Nanobody designs against a Flavobacteriales shikimate dehydrogenase

The target was shikimate dehydrogenase from Flavobacteriales, possibly a single domain of the enzyme. The site spanned the strand from Lys47 to Cys50, the helical stretch from Glu67 to His72, and their surroundings, including Glu23, Gln58 and Asn66.

Target sequence: MDTTQTIIGFLNAIKPFLIKTMEQALILGTGGASKAVVFALKKIGIKCLCVSRLPNEQQLNYNQLNELVLKHHLLIVNTTPLGTSPNINECPNIPYQYITEKHLLVDLVYNPEETLFLKKGRKNLAKILNGKSMLIHQAEEAWKIWNS

Starting nanobody: QVQLQESGGGLVQAGGSLRLSCAASGNISGDFVVGWYRQAPGKERELVASISYAGSTDYADSVKGRFTISRDNAKNTVYLQMNSLKPEDTAVYYCAALVIRGLSGSGTSSSGTQYWGQGTQVTVSS

Here is the predicted structure of the unmutated complex.
Amino acid sequence: MDTTQTIIGFLNAIKPFLIKTMEQALILGTGGASKAVVFALKKIGIKCLCVSRLPNEQQLNYNQLNELVLKHHLLIVNTTPLGTSPNINECPNIPYQYITEKHLLVDLVYNPEETLFLKKGRKNLAKILNGKSMLIHQAEEAWKIWNS
Amino acid sequence: QVQLQESGGGLVQAGGSLRLSCAASGNISGDFVVGWYRQAPGKERELVASISYAGSTDYADSVKGRFTISRDNAKNTVYLQMNSLKPEDTAVYYCAALVIRGLSGSGTSSSGTQYWGQGTQVTVSS
């Protein structure tokens, strides 16, 4: 995976929605996509906490997520394949009742355009982005490089 | 390991004030978020106030305007100033900390561990 354009695309997609209180992010999943997201966010000073179904000693399990965690991680990024078509009724097991309008939820899934994860965020008035926004910004950055 | 010690609880008349302290000791390098929870007998534990390492605060509606959370990072201590106390504020108050540590290496995520204190009793008489 070429992470340079992926990192730029991700950062450009989220920039319009970032606010000063987004000091920390919750990263759902621990695979290659999660590593790219963590690297990108670290470059802009956002600390990341990764969540796994089978955590190593440095990661959280989903059952450790509570109100304190959610209130202080206003950026939440799904890097898991949960909710990808055709399994559209799946989503990460987080306590959605603590999501508010202060949150930004980002799902790297782009099919469907609004996953169950994003639907639950929108129900609680959070800002939402899918993986299509990231792809559009990657294409725009490639266009600039080609025309420069 | 991180250890949390609450202090400052006690008996106070309605309308009075108390200041709770939560002192953290042990291996506390890293960013940490602190929350004050309370639990009255027969009730679920509820988060009443929390503060990030950078000083961002959040309050439950039931204590907004009456309680103030603050932190002194040099002393690794978080305070809960409780004013205009009501009998319904009677509970055991617990501090909890989520300690977030960055790990070195490209693509490596942060770690997090949650710690709890043993609690301090606050009793508000009418």

All structures came from a model, and effects on binding were computed from those structures rather than measured. Numbering is sequential along each chain and follows no antibody scheme. Each design was made from, and compared with, the best design so far, called the incumbent. Edits always refer to the nanobody.

(1) Gly35 to Tyr, in CDR1, was strongly disfavored by the calculation. The glycine had only grazed target Leu68, and the tyrosine variant could not be placed reliably. There may have been too little room for a ring.

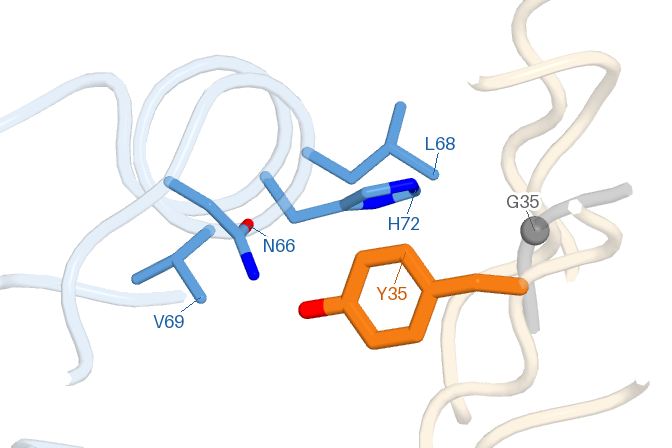
Gly35 to Tyr with target Asn66, Leu68, Val69 and His72; in the close-ups the old side chain is gray, the new one orange and target residues blue. The close-ups each come from a single predicted structure, whose polar contacts are dashed; the description keeps to bonds found in a majority of the models.

(2) Ile51 to Gln, in CDR2, gave weaker predicted binding. The isoleucine had made only marginal contact with target His72, and the variant's placement was uncertain, so contacts did not explain the loss. This position usually faces a nanobody's core, which a polar amide might unsettle.

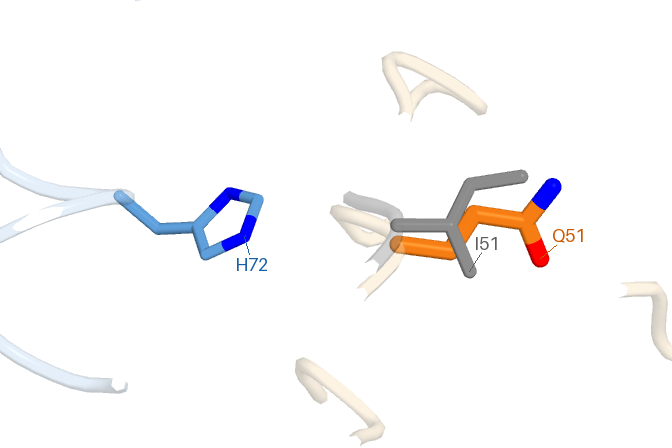
Ile51 to Gln with target His72.

(3) Asp58 to Gln, also in CDR2, made the nanobody much less likely to bind, by the model. The aspartate had rested against target Lys71 and formed a salt bridge with it. No dependable complex emerged with glutamine, which is both longer and uncharged.

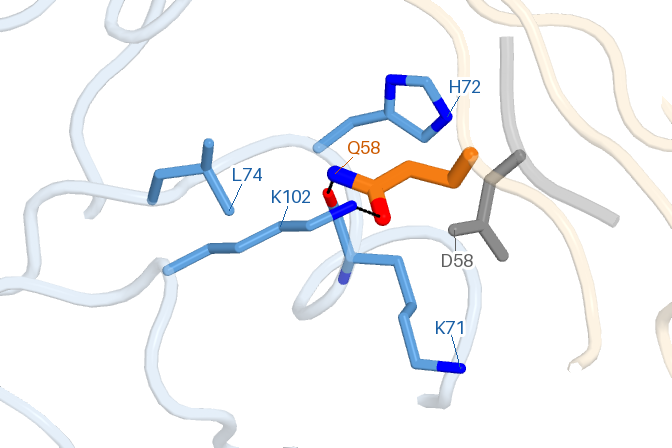
Asp58 to Gln with target Lys71, His72 and Lys102.

(4) Asp58 to Ser, together with Leu103 to Val in CDR3, was disfavored by the calculation. Both edits shortened side chains that had met the target, the aspartate at Lys71 and the leucine at Gln58. The new binding mode was unresolved, and this design could not separate their effects.

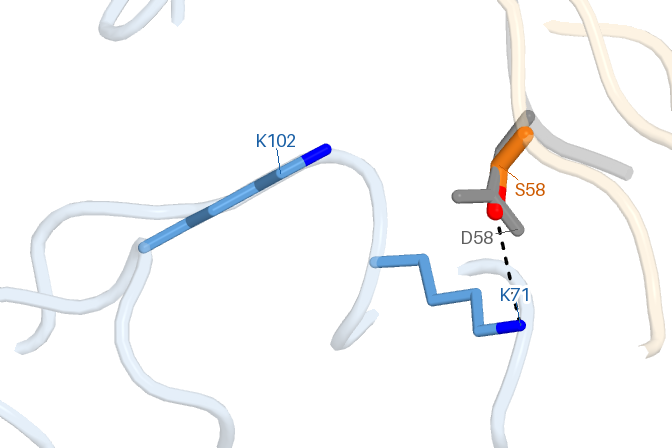
Asp58 to Ser with target Lys71 and Lys102.

(5) With Ser52 to Arg, in CDR2, predicted binding was far weaker. The serine had lain at the fringe of target Glu23 and His72. Arginine might in principle pair with the glutamate, but the model found no convincing arrangement, perhaps because space was tight.

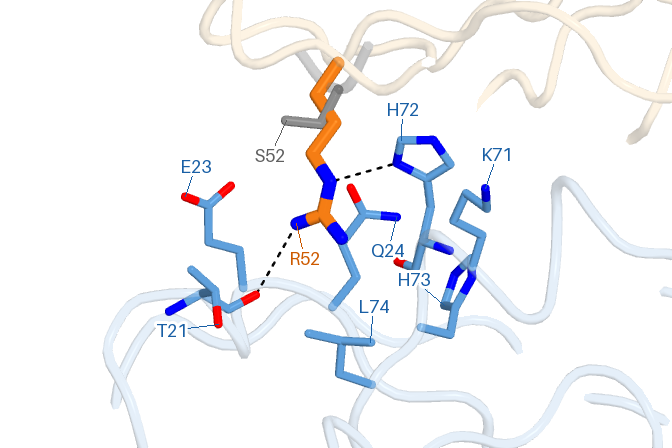
Ser52 to Arg with target Glu23, Gln24 and His72 among the surrounding residues.

(6) Ser52 to Thr was also strongly disfavored by the calculation. Threonine kept the hydroxyl and added only a methyl group, yet the complex became uncertain. The serine's slight contacts with target Glu23 and His72 did not explain so large an effect, although both replacements were consistent with a narrow size limit.

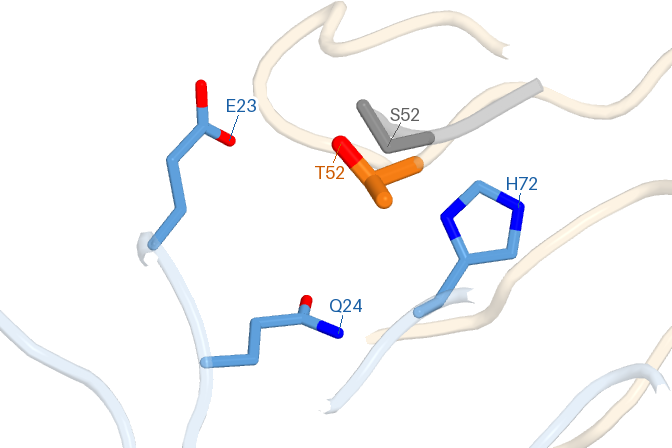
Ser52 to Thr with target Glu23, Gln24 and His72.

(7) Gly35 to Met, with Ser106 to Phe in CDR3, left the nanobody much less likely to bind, by the model. Gly35 had skimmed target Leu68, Ser106 had had no consistent partner, and the variant had no trustworthy orientation. Crowding at position 35 would agree with design 1, but neither edit was isolated.

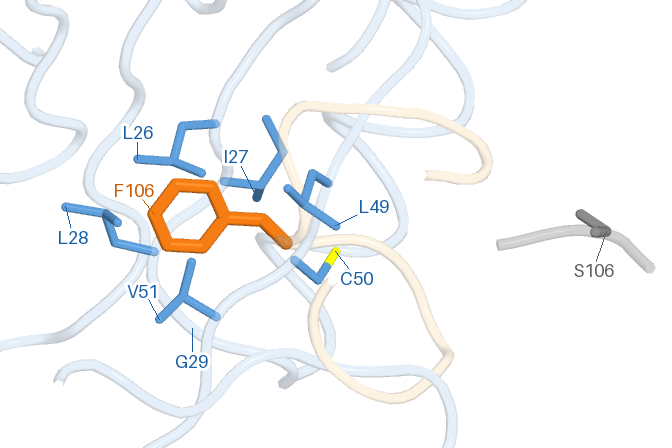
Ser106 to Phe, with the variant laid onto the earlier design's pose, showing target Leu26 to Gly29 and Leu49 to Val51.

(8) Ile100 to Ser, in CDR3, left predicted binding essentially unchanged. The isoleucine had brushed target Gln24 and His73, whereas the serine hydrogen-bonded to Gln24. Nanobody Tyr37 gained contacts with target Asn66 and Leu68, and nanobody Gly112 a backbone hydrogen bond with target Gln58, but nanobody Leu103 lost its contact with Gln58. These shifts brought no net benefit, and the starting design remained the incumbent.

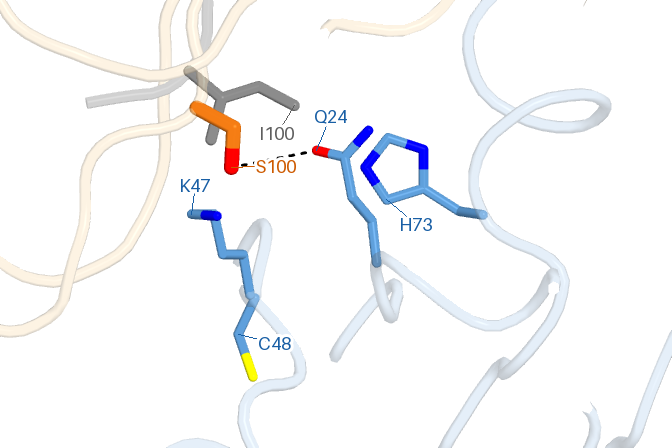
Ile100 to Ser with target Gln24, Lys47, Cys48 and His73.

(9) Asp58 to Ser on its own gave weaker predicted binding. Serine could not reproduce the salt bridge to target Lys71, and no well-defined complex suggested a substitute contact. This edit alone could therefore have accounted for the loss in design 4.

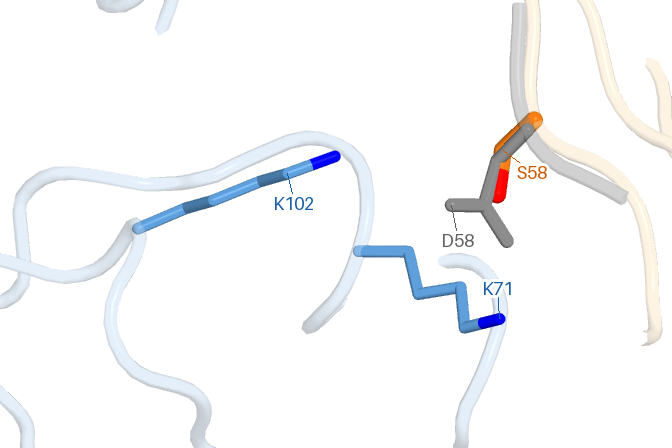
Asp58 to Ser with target Lys71 and Lys102.

(10) The pairing of Asp31 to Phe, in CDR1, with Ser52 to Thr was heavily disfavored by the calculation. The first edit removed the carboxylate that had formed a salt bridge with target Lys47, and the variant's position was doubtful. Because Thr52 alone had already caused a large predicted loss, the cost of Phe31 remained unknown.

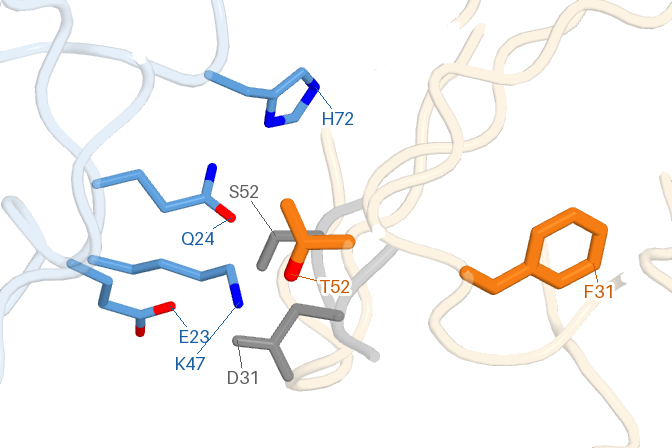
Ser52 to Thr and Asp31 to Phe with target Glu23, Gln24, Lys47 and His72.

(11) Ser106 to Pro made the nanobody more likely to bind, by the model. Where the serine had had no lasting contact, the proline ring lay against target Phe39. The backbones of nanobody Gly105 and Thr108 also gained hydrogen bonds to target Lys42. Proline restricts backbone rotation and may have held CDR3 in a shape suited to this helix. This design became the incumbent.

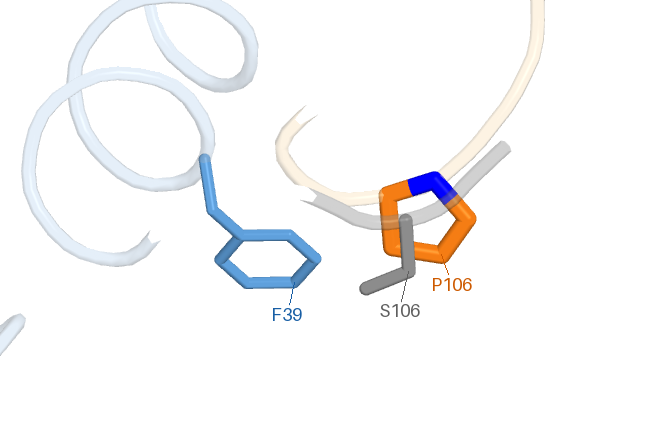
Ser106 to Pro with target Phe39.

(12) Asp58 to Asn was neutral in the calculation and was not retained. The contact and salt bridge with target Lys71 gave way to a hydrogen bond with His72. Asparagine closely matches aspartate in shape, unlike glutamine or serine, so reach and hydrogen bonding may have mattered more than charge. Those other residues had, however, been tested before Pro106 was present.

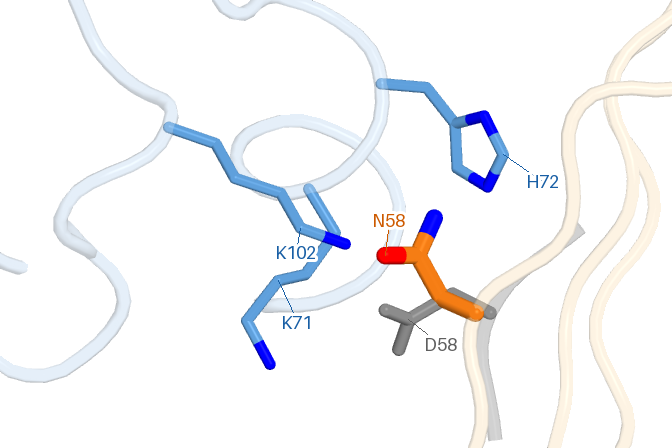
Asp58 to Asn with target Lys71, His72 and Lys102.

(13) Gly107 to Leu and Ser110 to Asp, both in CDR3, together gave stronger predicted binding. The glycine had scarcely reached target Lys35, Val38 and Phe39, whereas leucine settled against Lys35 and Phe39. Asp110 preserved the backbone pairing with target Cys48, made a further hydrogen bond to that backbone and lay alongside Lys47. Nanobody Tyr37 also engaged target Leu68, and nanobody Ile100 met target Lys47. The gain could not be assigned to either edit, and both passed into the new incumbent.

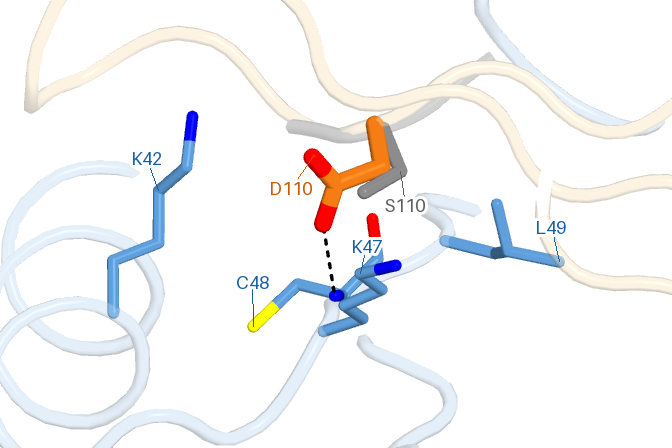
Ser110 to Asp with target Lys42, Lys47, Cys48 and Leu49.

(14) Leu107 to Phe was favored by the calculation. The partners were still target Lys35 and Phe39, so the advantage presumably lay in the quality of the fit. A broad aromatic ring can cover more of a neighboring ring and of a lysine's hydrocarbon stem. Phe107 was carried forward.

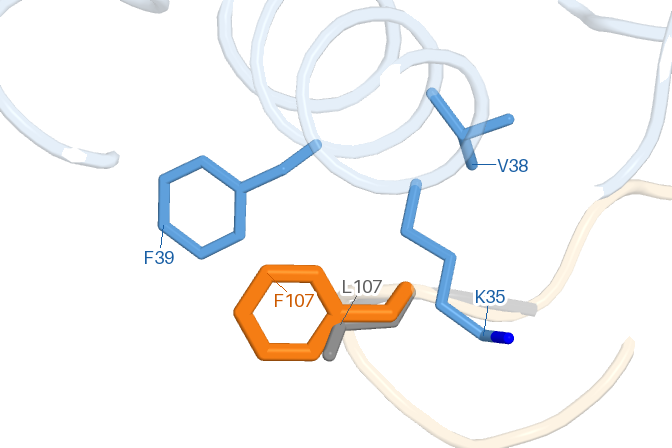
Leu107 to Phe with target Lys35, Val38 and Phe39.

(15) After Pro106 to Leu and Asp110 to Ile, predicted binding was much weaker. The proline had contacted target Phe39, and the aspartate Lys47 and the Cys48 backbone, but the variant adopted no reliable binding mode. A more flexible loop, the loss of a polar side chain beside the strand, or both could have been responsible.

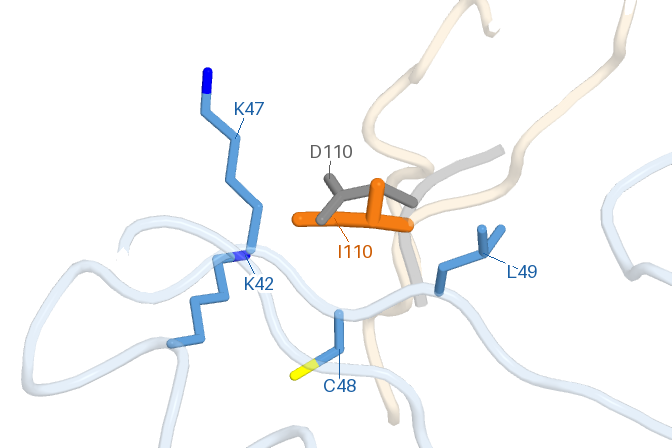
Asp110 to Ile with target Lys42, Lys47, Cys48 and Leu49.

(16) Ser111 to Arg, in CDR3, left the nanobody about as likely to bind, by the model. Both residues leaned on target Gln58, and the longer, charged side chain found no additional partner. The incumbent kept its serine.

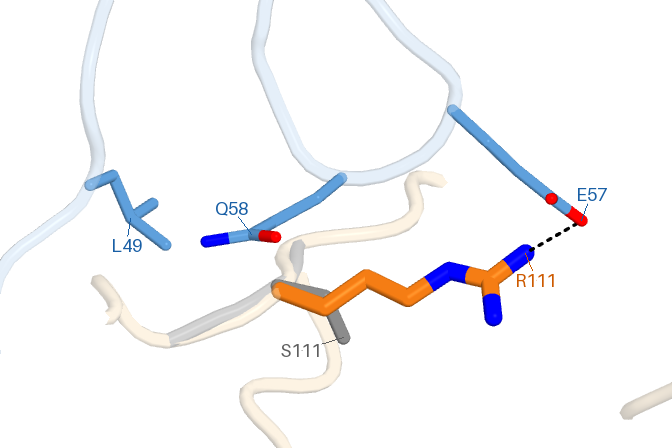
Ser111 to Arg with target Leu49, Glu57 and Gln58.

(17) Ser50 to Leu, in CDR2, was sharply disfavored by the calculation. The serine had sat against target His72 and hydrogen-bonded to it, while the leucine variant could not be positioned with any certainty. Added bulk and the missing hydroxyl were both plausible causes.

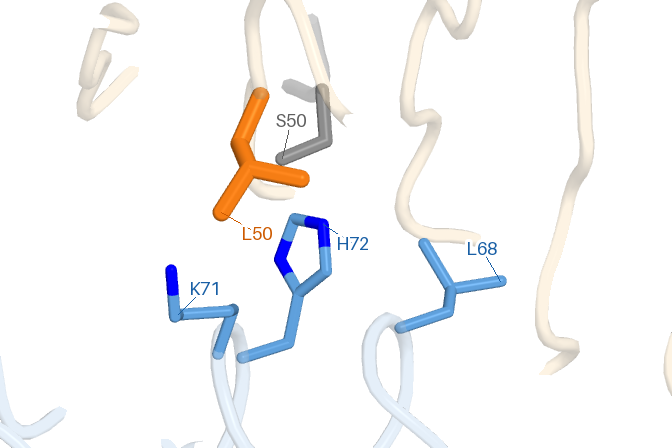
Ser50 to Leu with target Leu68, Lys71 and His72.

(18) Ser56 to Leu, in CDR2, made no appreciable difference to predicted binding. A hydrogen bond to target Glu23 was exchanged for contact with Thr21, apparently an even trade. The edit was not adopted.

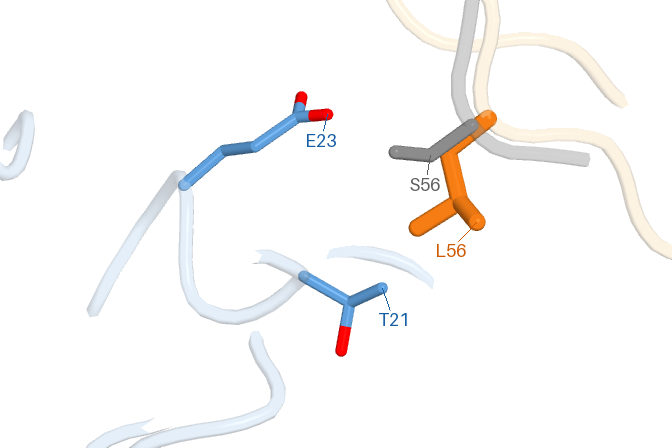
Ser56 to Leu with target Thr21 and Glu23.

The best design overall was design 14, which differed from the start by Ser106 to Pro, Gly107 to Phe and Ser110 to Asp. Its predicted binding was far stronger than that of the start, and its interface was modelled with confidence.

Final nanobody: QVQLQESGGGLVQAGGSLRLSCAASGNISGDFVVGWYRQAPGKERELVASISYAGSTDYADSVKGRFTISRDNAKNTVYLQMNSLKPEDTAVYYCAALVIRGLSGPFTSDSGTQYWGQGTQVTVSS

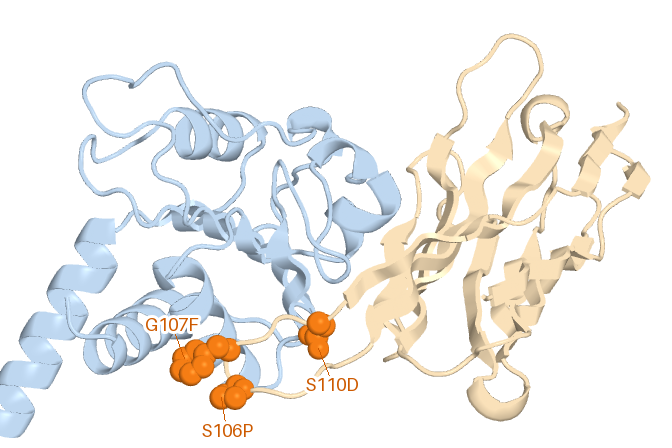
The whole final complex, with the target pale blue, the nanobody pale orange and the side chains that differ from the start as orange spheres.

For this target, the predictions favored a CDR3 that engaged both the helix and the strand. Nanobody position 106 was best served by a rigid proline against target Phe39, and position 107 by an aromatic ring against Lys35 and Phe39, with the neighboring backbone bonded to Lys42. A small polar residue at 110 suited the pairing with target Cys48, although aspartate was never tested alone.

Across the rest of the interface, the predictions favored keeping Ser50 against target His72, Ser52 beside Glu23, and aspartate or the similarly shaped asparagine at 58 near Lys71 and His72. Nanobody Asp31 paired with target Lys47, and Val33, Tyr37 and Leu47 covered target Leu68, though their individual contributions were not established. Nanobody positions 56, 100 and 111 each tolerated a replacement without gain. The edits to avoid, by the model, were added bulk at 35, 50 or 52, glutamine at 51, glutamine or serine at 58, and the joint replacement of Pro106 and Asp110 with branched hydrophobic residues.